# A helical minibinder against a C_GCAxxG_C_C family protein

The starting design was an 83-residue helical minibinder, modelled against a C_GCAxxG_C_C family protein from the Terrabacteria group.

Target sequence: MSVQKAKDNYLGKNKRRLNCAQSILDSFREKFNIDEATFNKFSRFGGGGAPNGVCGAYYAAKYILEKTDPEKSKELDVFFIEAAKSLNCKEIRGLKTLSCLGCVEKASQFINNFCF

Starting design: SLLEEQMSRLADGVPDDEVRDAIFSILDHFVGNPEEFGKSIEQDMERLRRLVEEERDKLTPEEVATILAMIDEIERIQLALQQ

Predicted structure:
């Protein structure tokens, strides 16, 4: 449910199309009480625009977990690197390990598994 | 920009998830990291070209022509930014 919502946000199948970072935040917005100001800030973090050029989907998931469970935030790093082989958006694209949609899927899967 | 609008409209008309992913990836890169645009989107562009060829039966001739024209325009912008 939350994983599919994040994917549909990215693919533009919901009310509006969201970048990879906002797709994650929107899907978990109610559960983690993400306010409008935070959500709007992440509009610039897609496509390698996040700090240090990291994947925007990863960055959004990291943001959520740092607020709720810092140990799970560290586990996200291991999980995401295992799947994508890097945290860096440009490197992931070059390695072709995951598409942007794939990154959205993996980041949302981790959060979803954490909550269940 | 006009390019962003064209890409968004094109993606809205394409049902295939992999093609939509590729188009939106390029759009997000253009919006989120324009300084790296010409350097880092080559993988997305190659993927989009490959998908258009492989998924041609799911695309109208107009969609194919529009995607190819968009790729050409992005490449022209990429060259201008790298000079």
């Amino acid at each position: 449910m939350s994983v599919q919502k994040a994917k549909d946000n990215y693919l533009g199948k919901n009310k509006r199309r969201l970048n990879c970072a906002q797709s994650i935040l929107d899907s978990f917005r109610e559960k983690f009480n993400i306010d409008e100001a935070t959500f709007n800030k992440f509009s610039r973090f897609g496509g390698g625009g996040a700090p240090n050029g990291v994947c925007g989907a990863y960055y959004a998931a990291k943001y959520i977990l740092e607020k709720t469970d810092p140990e799970k935030s560290k586990e996200l790093d291991v999980f995401f690197i295992e799947a994508a082989k890097s945290l860096n958006c440009k490197e992931i694209r070059g390695l072709k390990t995951l598409s942007c949609l794939g990154c959205v899927e993996k980041a949302s899967q981790f959060i979803n598994n954490f909550c269940f | 920009s006009l390019l962003e609008e064209q890409m968004s409209r094109l993606a809205d008309g394409v049902p295939d998830d992999e093609v939509r992913d590729a188009i939106f990836s390029i759009l997000d890169h253009f919006v989120g990291n324009p300084e790296e645009f010409g350097k880092s989107i080559e993988q997305d562009m190659e993927r989009l070209r490959r998908l258009v060829e492989e998924e041609r039966d799911k695309l109208t001739p107009e969609e194919v022509a529009t995607i190819l024209a968009m790729i050409d325009e992005i490449e022209r912008i990429q060259l201008a930014l790298q000079q």

Helix 2 supplied most of the contacts. Asp21 and Phe24 lay against target Tyr10, while Asp17 and Asp28 formed salt bridges with target Lys13 and Arg17, respectively. Farther along, Glu36 paired with target Lys90, and Ser25, His29, Gln43 and Asp44 gathered around target Arg93. Residues belong to the binder unless labelled as the target's.

All structures and outcomes here were computed, and none was tested by experiment.

## Helix 2 and its neighbours

The first mutant, Phe24→Arg, Asp28→Asn and His29→Ser, was a far poorer predicted binder and had no reliable pose. Phe24 had rested against target Tyr10, Leu11 and Arg17, and His29 had hydrogen-bonded to target Arg93. Adding a positive charge near target Arg17 while neutralizing its partner, Asp28, probably made that surface less hospitable.

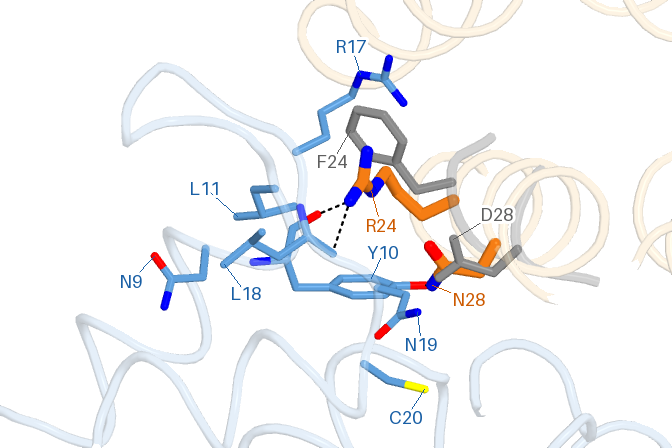
Phe24→Arg and Asp28→Asn near target Tyr10, Leu11 and Arg17, with old side chains gray, new ones orange and target residues blue. The close-ups each come from a single predicted structure, whose polar contacts are dashed; some don't hold up in repeat predictions, and the text doesn't count them.

Asp28→Asn, Glu36→Lys and Asp44→Glu together brought a large predicted loss, leaving the placement uncertain. The original acids, in helix 2, the following loop and helix 3, had paired with target Arg17, Lys90 and Arg93. Only position 44 kept its negative charge, so poorer charge matching was a plausible cause.

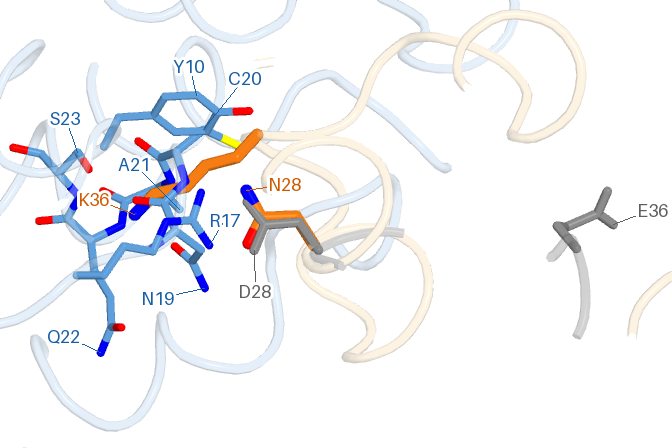
Asp28→Asn and Glu36→Lys overlaid on the earlier pose, with target Arg17 and Asn19.

Combining Asp21→Glu, Gly32→Tyr, Asn33→Met and Arg47→Asp ranked far worse and gave no dependable complex. Asp21 had hydrogen-bonded to target Tyr10, Ser99 and the backbone of Leu101, an arrangement that a longer acid might not fit. The other three positions had only grazed the target, although tyrosine added considerable bulk beside its glycine-rich loop.

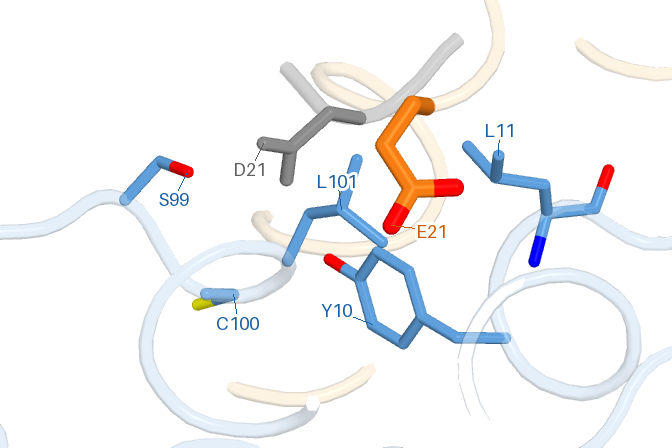
Asp21→Glu overlaid on the earlier pose, with target Tyr10, Ser99 and Leu101.

A mutant carrying Asp17→Val, Asp28→Asn, Gly32→Ser and Asn33→Ser underperformed badly in silico and could not be placed with confidence. It removed the acids that had paired with target Lys13 and Arg17, which may have mattered more than the two small serines.

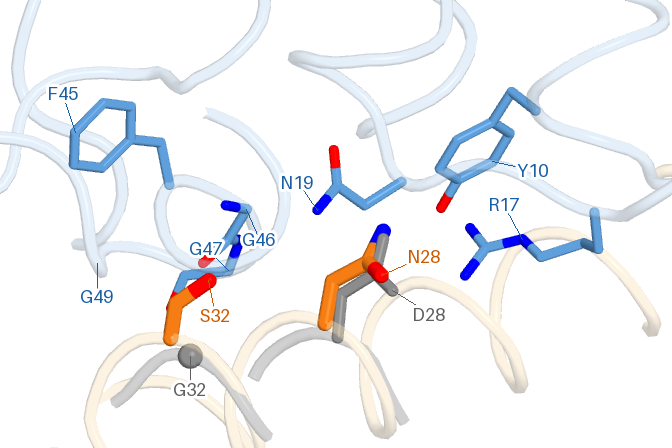
Asp28→Asn and Gly32→Ser overlaid on the earlier pose, with target Arg17, Gly46 and Gly49.

## The interface rim and the outer helices

Glu4→Gln and Ser8→Asn in helix 1, with Glu53→Lys in helix 3 and Ile67→Arg in helix 4, were predicted to strengthen binding greatly. None of these positions had held a steady contact, and afterward only Asn8 brushed target Arg17. Elsewhere, Arg20 gained a hydrogen bond to the backbone of target Gly12, and His29 settled against target Cys89. These modest shifts did not readily explain so large a gain. The mutant became the working design.

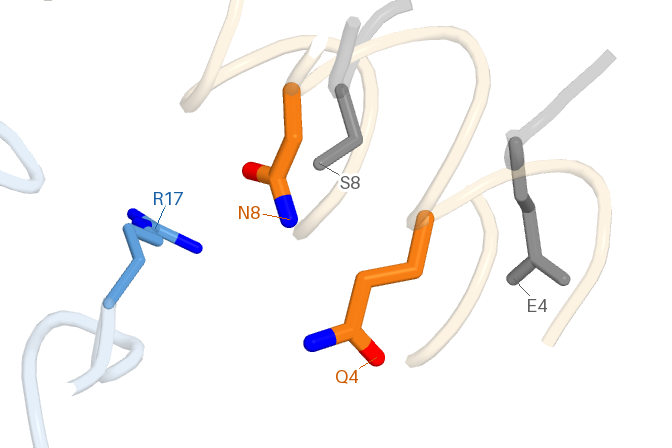
Ser8→Asn and Glu4→Gln, with target Arg17.

## The hydrophobic patch and the contacts with target Arg93

Asp17→Asn, Phe24→Ile and Gln43→Tyr ranked far below the working design, with no trustworthy pose. Asparagine could not preserve the salt bridge to target Lys13, and isoleucine lacked the flat ring that had covered target Tyr10, Leu11 and Arg17. Tyrosine also enlarged a helix 3 residue lying against target Arg93. Any of these could have contributed.

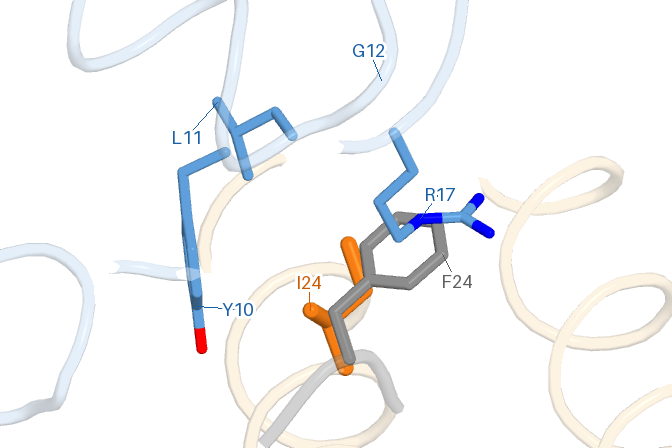
Phe24→Ile near target Tyr10, Leu11 and Arg17.

Phe24→Arg, Asp28→Asn and His29→Ser, now joined by Gln43→Asp, produced a large predicted loss. Again no convincing complex formed. An extra acid near target Arg93 might have suited its charge, but did not rescue a mutant lacking both the ring and the acid beside target Arg17.

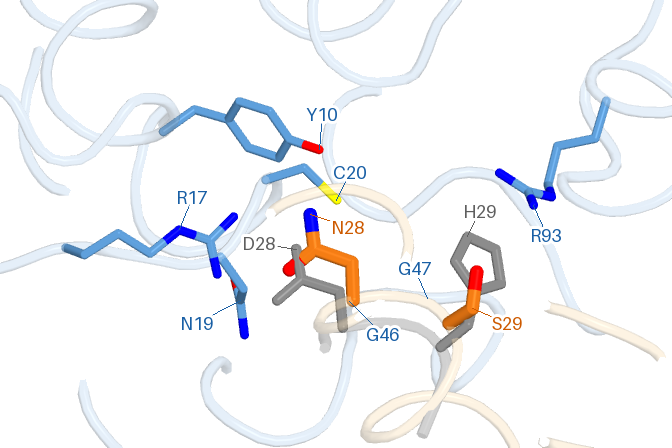
His29→Ser and Asp28→Asn overlaid on the earlier pose, with target Arg17, Gly47 and Arg93.

Val14→Ile, Glu18→Asp and His29→Ser yielded a better predicted binder, and all three were carried forward. Position 14, in a loop, and position 18, in helix 2, made no steady contact before or after. Ser29 kept the hydrogen bond to target Arg93 while giving up histidine's packing against target Gly47, Cys89 and Arg93.

Phe24 also lost its packing with target Tyr10, Ser25 lost that with target Cys100, and Arg50 came near the like-charged target Lys96, so the contacts did not account for the gain. Serine was evidently tolerated at position 29, suggesting that the earlier mutants containing it had suffered from their other replacements.

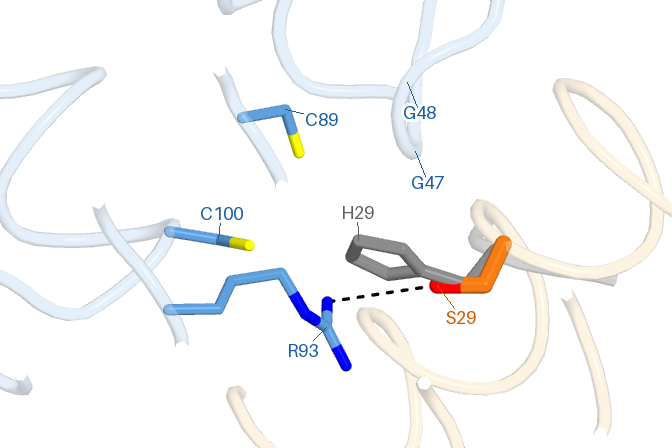
His29→Ser near target Gly47, Cys89 and Arg93.

## The polar face of helix 2

Ser25→Gln, Asp28→Asn and Gly32→Leu were predicted to weaken binding sharply, and the pose became unreliable. Ser25 had hydrogen-bonded to target Arg93 and, through backbone, to target Tyr10. Larger residues at positions 25 and 32 may have crowded the interface, while asparagine again removed the charge facing target Arg17.

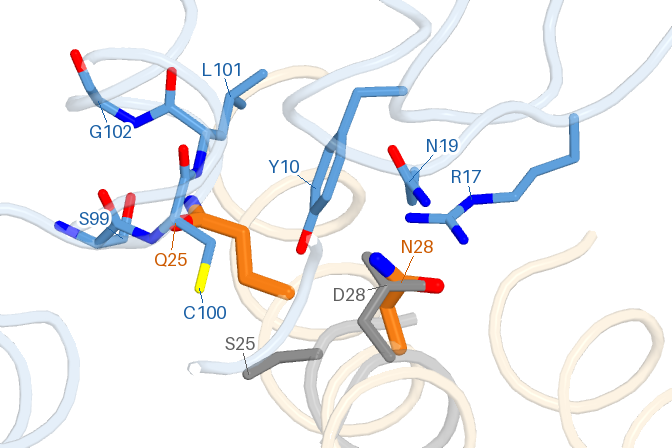
Ser25→Gln and Asp28→Asn overlaid on the earlier pose, with target Tyr10, Arg17 and Cys100.

With Arg20→Met, Leu27→Ile, Asp28→Tyr and Ser29→Tyr, the design ranked far worse and found no well-defined position. Methionine could not reproduce Arg20's hydrogen bonds to the backbone of target Leu11 and Gly12, and two large rings displaced short partners of target Arg17 and Arg93. The change at Leu27, a marginal contact, was conservative.

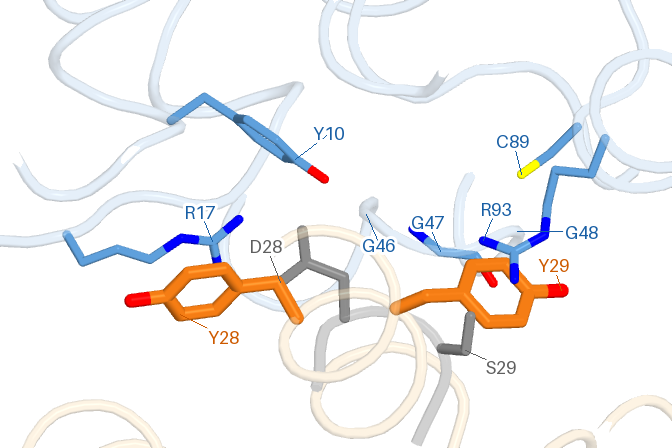
Asp28→Tyr and Ser29→Tyr overlaid on the earlier pose, with target Arg17, Gly47 and Arg93.

## The connecting loop, helix 3 and the buried acids

Asn8→Asp, Asn33→Asp and Asp44→Phe caused a large predicted loss, though a pose remained. Phe44 made no steady contact where aspartate had paired with target Arg93, and Ser25, Ser29 and Ser40 all lost their hydrogen bonds to that arginine. Asp33 no longer packed against target Gly48, while position 8 still just reached target Arg17. The unravelling around target Arg93 probably outweighed new contacts from Gln4 to the backbone of target Arg17 and from Arg20 to target Leu11.

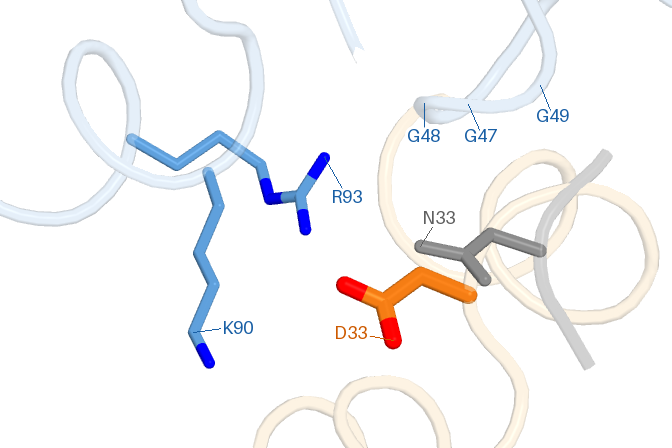
Asn33→Asp near target Gly47, Gly48, Lys90 and Arg93.

The combination Asp21→Pro, Leu27→Met, Asp28→Arg and Gln43→Phe greatly underperformed in silico, without a credible pose. Proline removed Asp21's hydrogen-bonding side chain and may have distorted helix 2. Arginine at position 28 would also be expected to repel target Arg17.

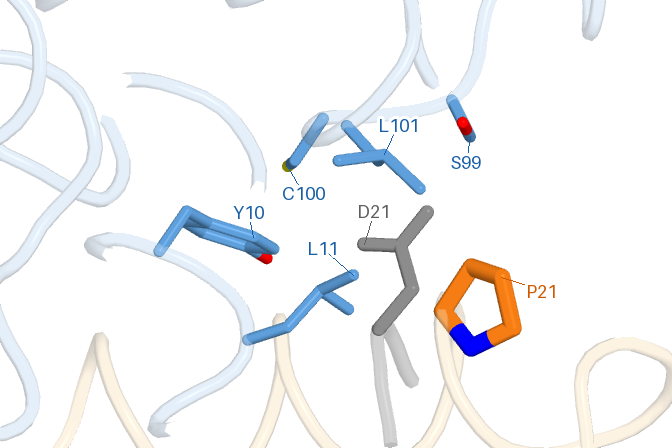
Asp21→Pro overlaid on the earlier pose, with target Tyr10, Ser99 and Leu101.

Asp28→Gly, with Lys39→Leu and Ser40→Thr in helix 3, made a much poorer predicted binder of uncertain placement. Lys39 had made no steady contact, and Ser40's bond to target Arg93 involved backbone. Suspicion therefore fell on glycine, which removed both the salt bridge to target Arg17 and the packing against target Asn19.

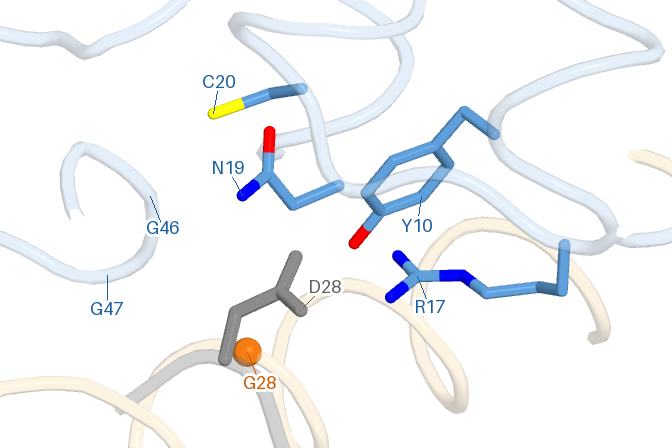
Asp28→Gly overlaid on the earlier pose, with target Arg17 and Asn19.

## The surface around target Tyr10 and the glycine-rich loop

Three aromatic replacements, Arg20→Tyr, Asp21→Trp and Phe24→Tyr, were predicted to weaken binding severely. No secure pose emerged. Although target Tyr10, Leu11 and Leu101 offered hydrophobic surface, Arg20 and Asp21 had made specific hydrogen bonds there, which bulky rings were unlikely to reproduce.

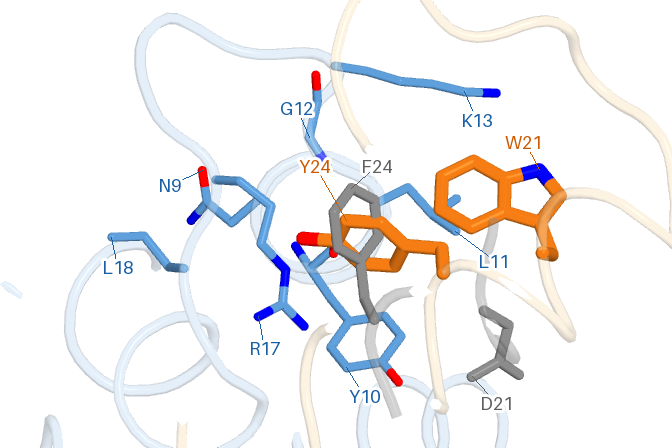
Asp21→Trp and Phe24→Tyr overlaid on the earlier pose, with target Tyr10, Leu11 and Arg17.

Gly32→Tyr, Asn33→Glu and Gln43→His ranked far worse, and the binder adopted a different pose. Positions 32 and 33 left the target's glycine-rich loop: Tyr32 hydrogen-bonded to target Ser99 and packed against target Leu101, while Glu33 met target Leu11. His43 lay lightly against target Lys15 instead of Arg93. The original site may have had too little room for a ring at position 32.

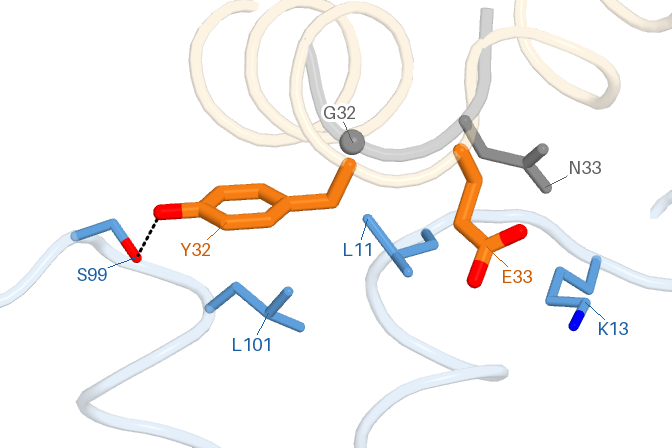
Gly32→Tyr and Asn33→Glu with target Leu11, Ser99 and Leu101, the old binder laid onto the new pose.

Asp17→Ser, Asp21→Thr and Asn33→Tyr led to a large predicted loss. Ser17 still touched target Leu11 but lost the salt bridge to target Lys13. Thr21 still packed against target Tyr10 and Leu101 but lost every hydrogen bond, and Tyr33 only skimmed the glycine-rich loop. Arg20, Ser25 and Ser40 each lost a hydrogen bond too. Extra packing by Arg20 and Phe24 apparently could not make up for these polar contacts.

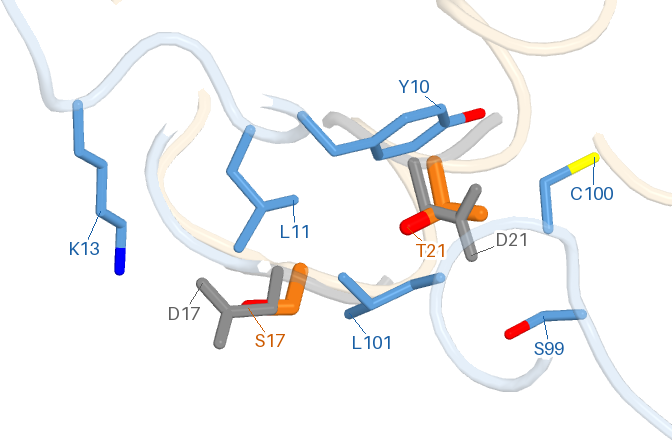
Asp21→Thr and Asp17→Ser near target Tyr10, Lys13, Ser99 and Leu101.

Pro15→Trp, Asp28→Tyr, Asn33→Leu and Ser40→Tyr gave a far poorer predicted binder with no settled pose. The mutant added bulk near target Lys13, Gly48 and Arg93. It also removed the acid facing target Arg17, a change that had accompanied a large predicted loss every time.

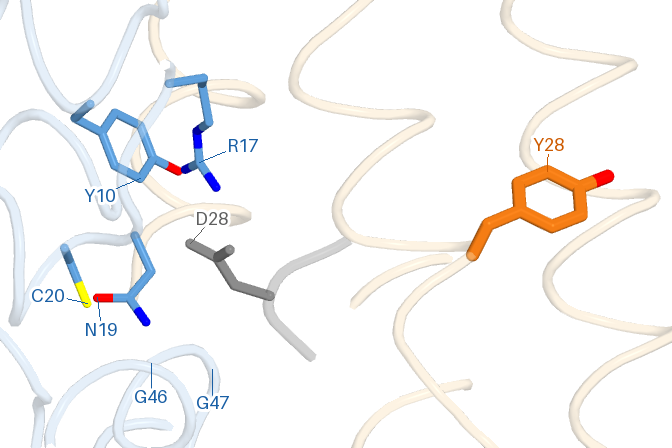
Asp28→Tyr overlaid on the earlier pose, with target Arg17 and Asn19.

## What the target favored

The best design carried Glu4→Gln, Ser8→Asn, Val14→Ile, Glu18→Asp, His29→Ser, Glu53→Lys and Ile67→Arg. It ranked far better than the start, with a confidently predicted interface.

Final design: SLLQEQMNRLADGIPDDDVRDAIFSILDSFVGNPEEFGKSIEQDMERLRRLVKEERDKLTPEEVATRLAMIDEIERIQLALQQ

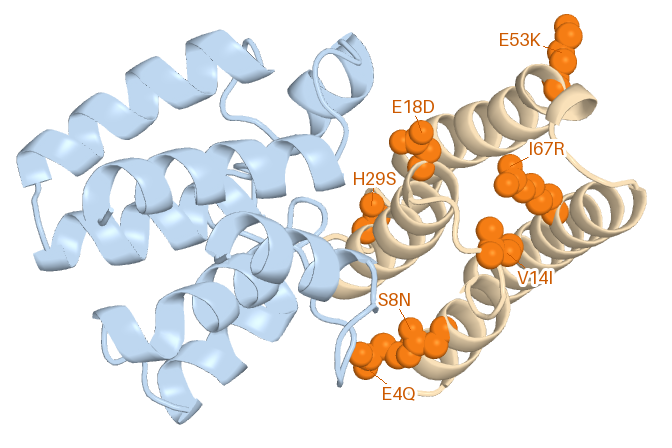
The final complex, with the target pale blue, the binder pale orange and side chains that differ from the start as orange spheres.

Because replacements always came in groups, each position's role was inferred. The predictions favored acids facing the target's basic residues: Asp17 for Lys13, Asp28 for Arg17, Glu36 for Lys90, Asp44 for Arg93 and Glu46 for Lys96. The evidence was most consistent for Asp28, where asparagine, tyrosine, arginine and glycine all appeared only in mutants without a reliable pose.

Around target Tyr10 and Leu11, the predictions favored a short hydrogen-bonding acid at position 21, arginine at 20 to reach the backbone, and phenylalanine at 24 for packing. Serines at 25, 29 and 40, with Gln43, suited target Arg93, while Gly32 and Asn33 fitted beside the glycine-rich loop. The changes to avoid were neutralizing or reversing the interface acids and trading short polar residues for bulky ones. The predicted gains came mostly with replacements outside the main contacts, and left every starting salt bridge intact.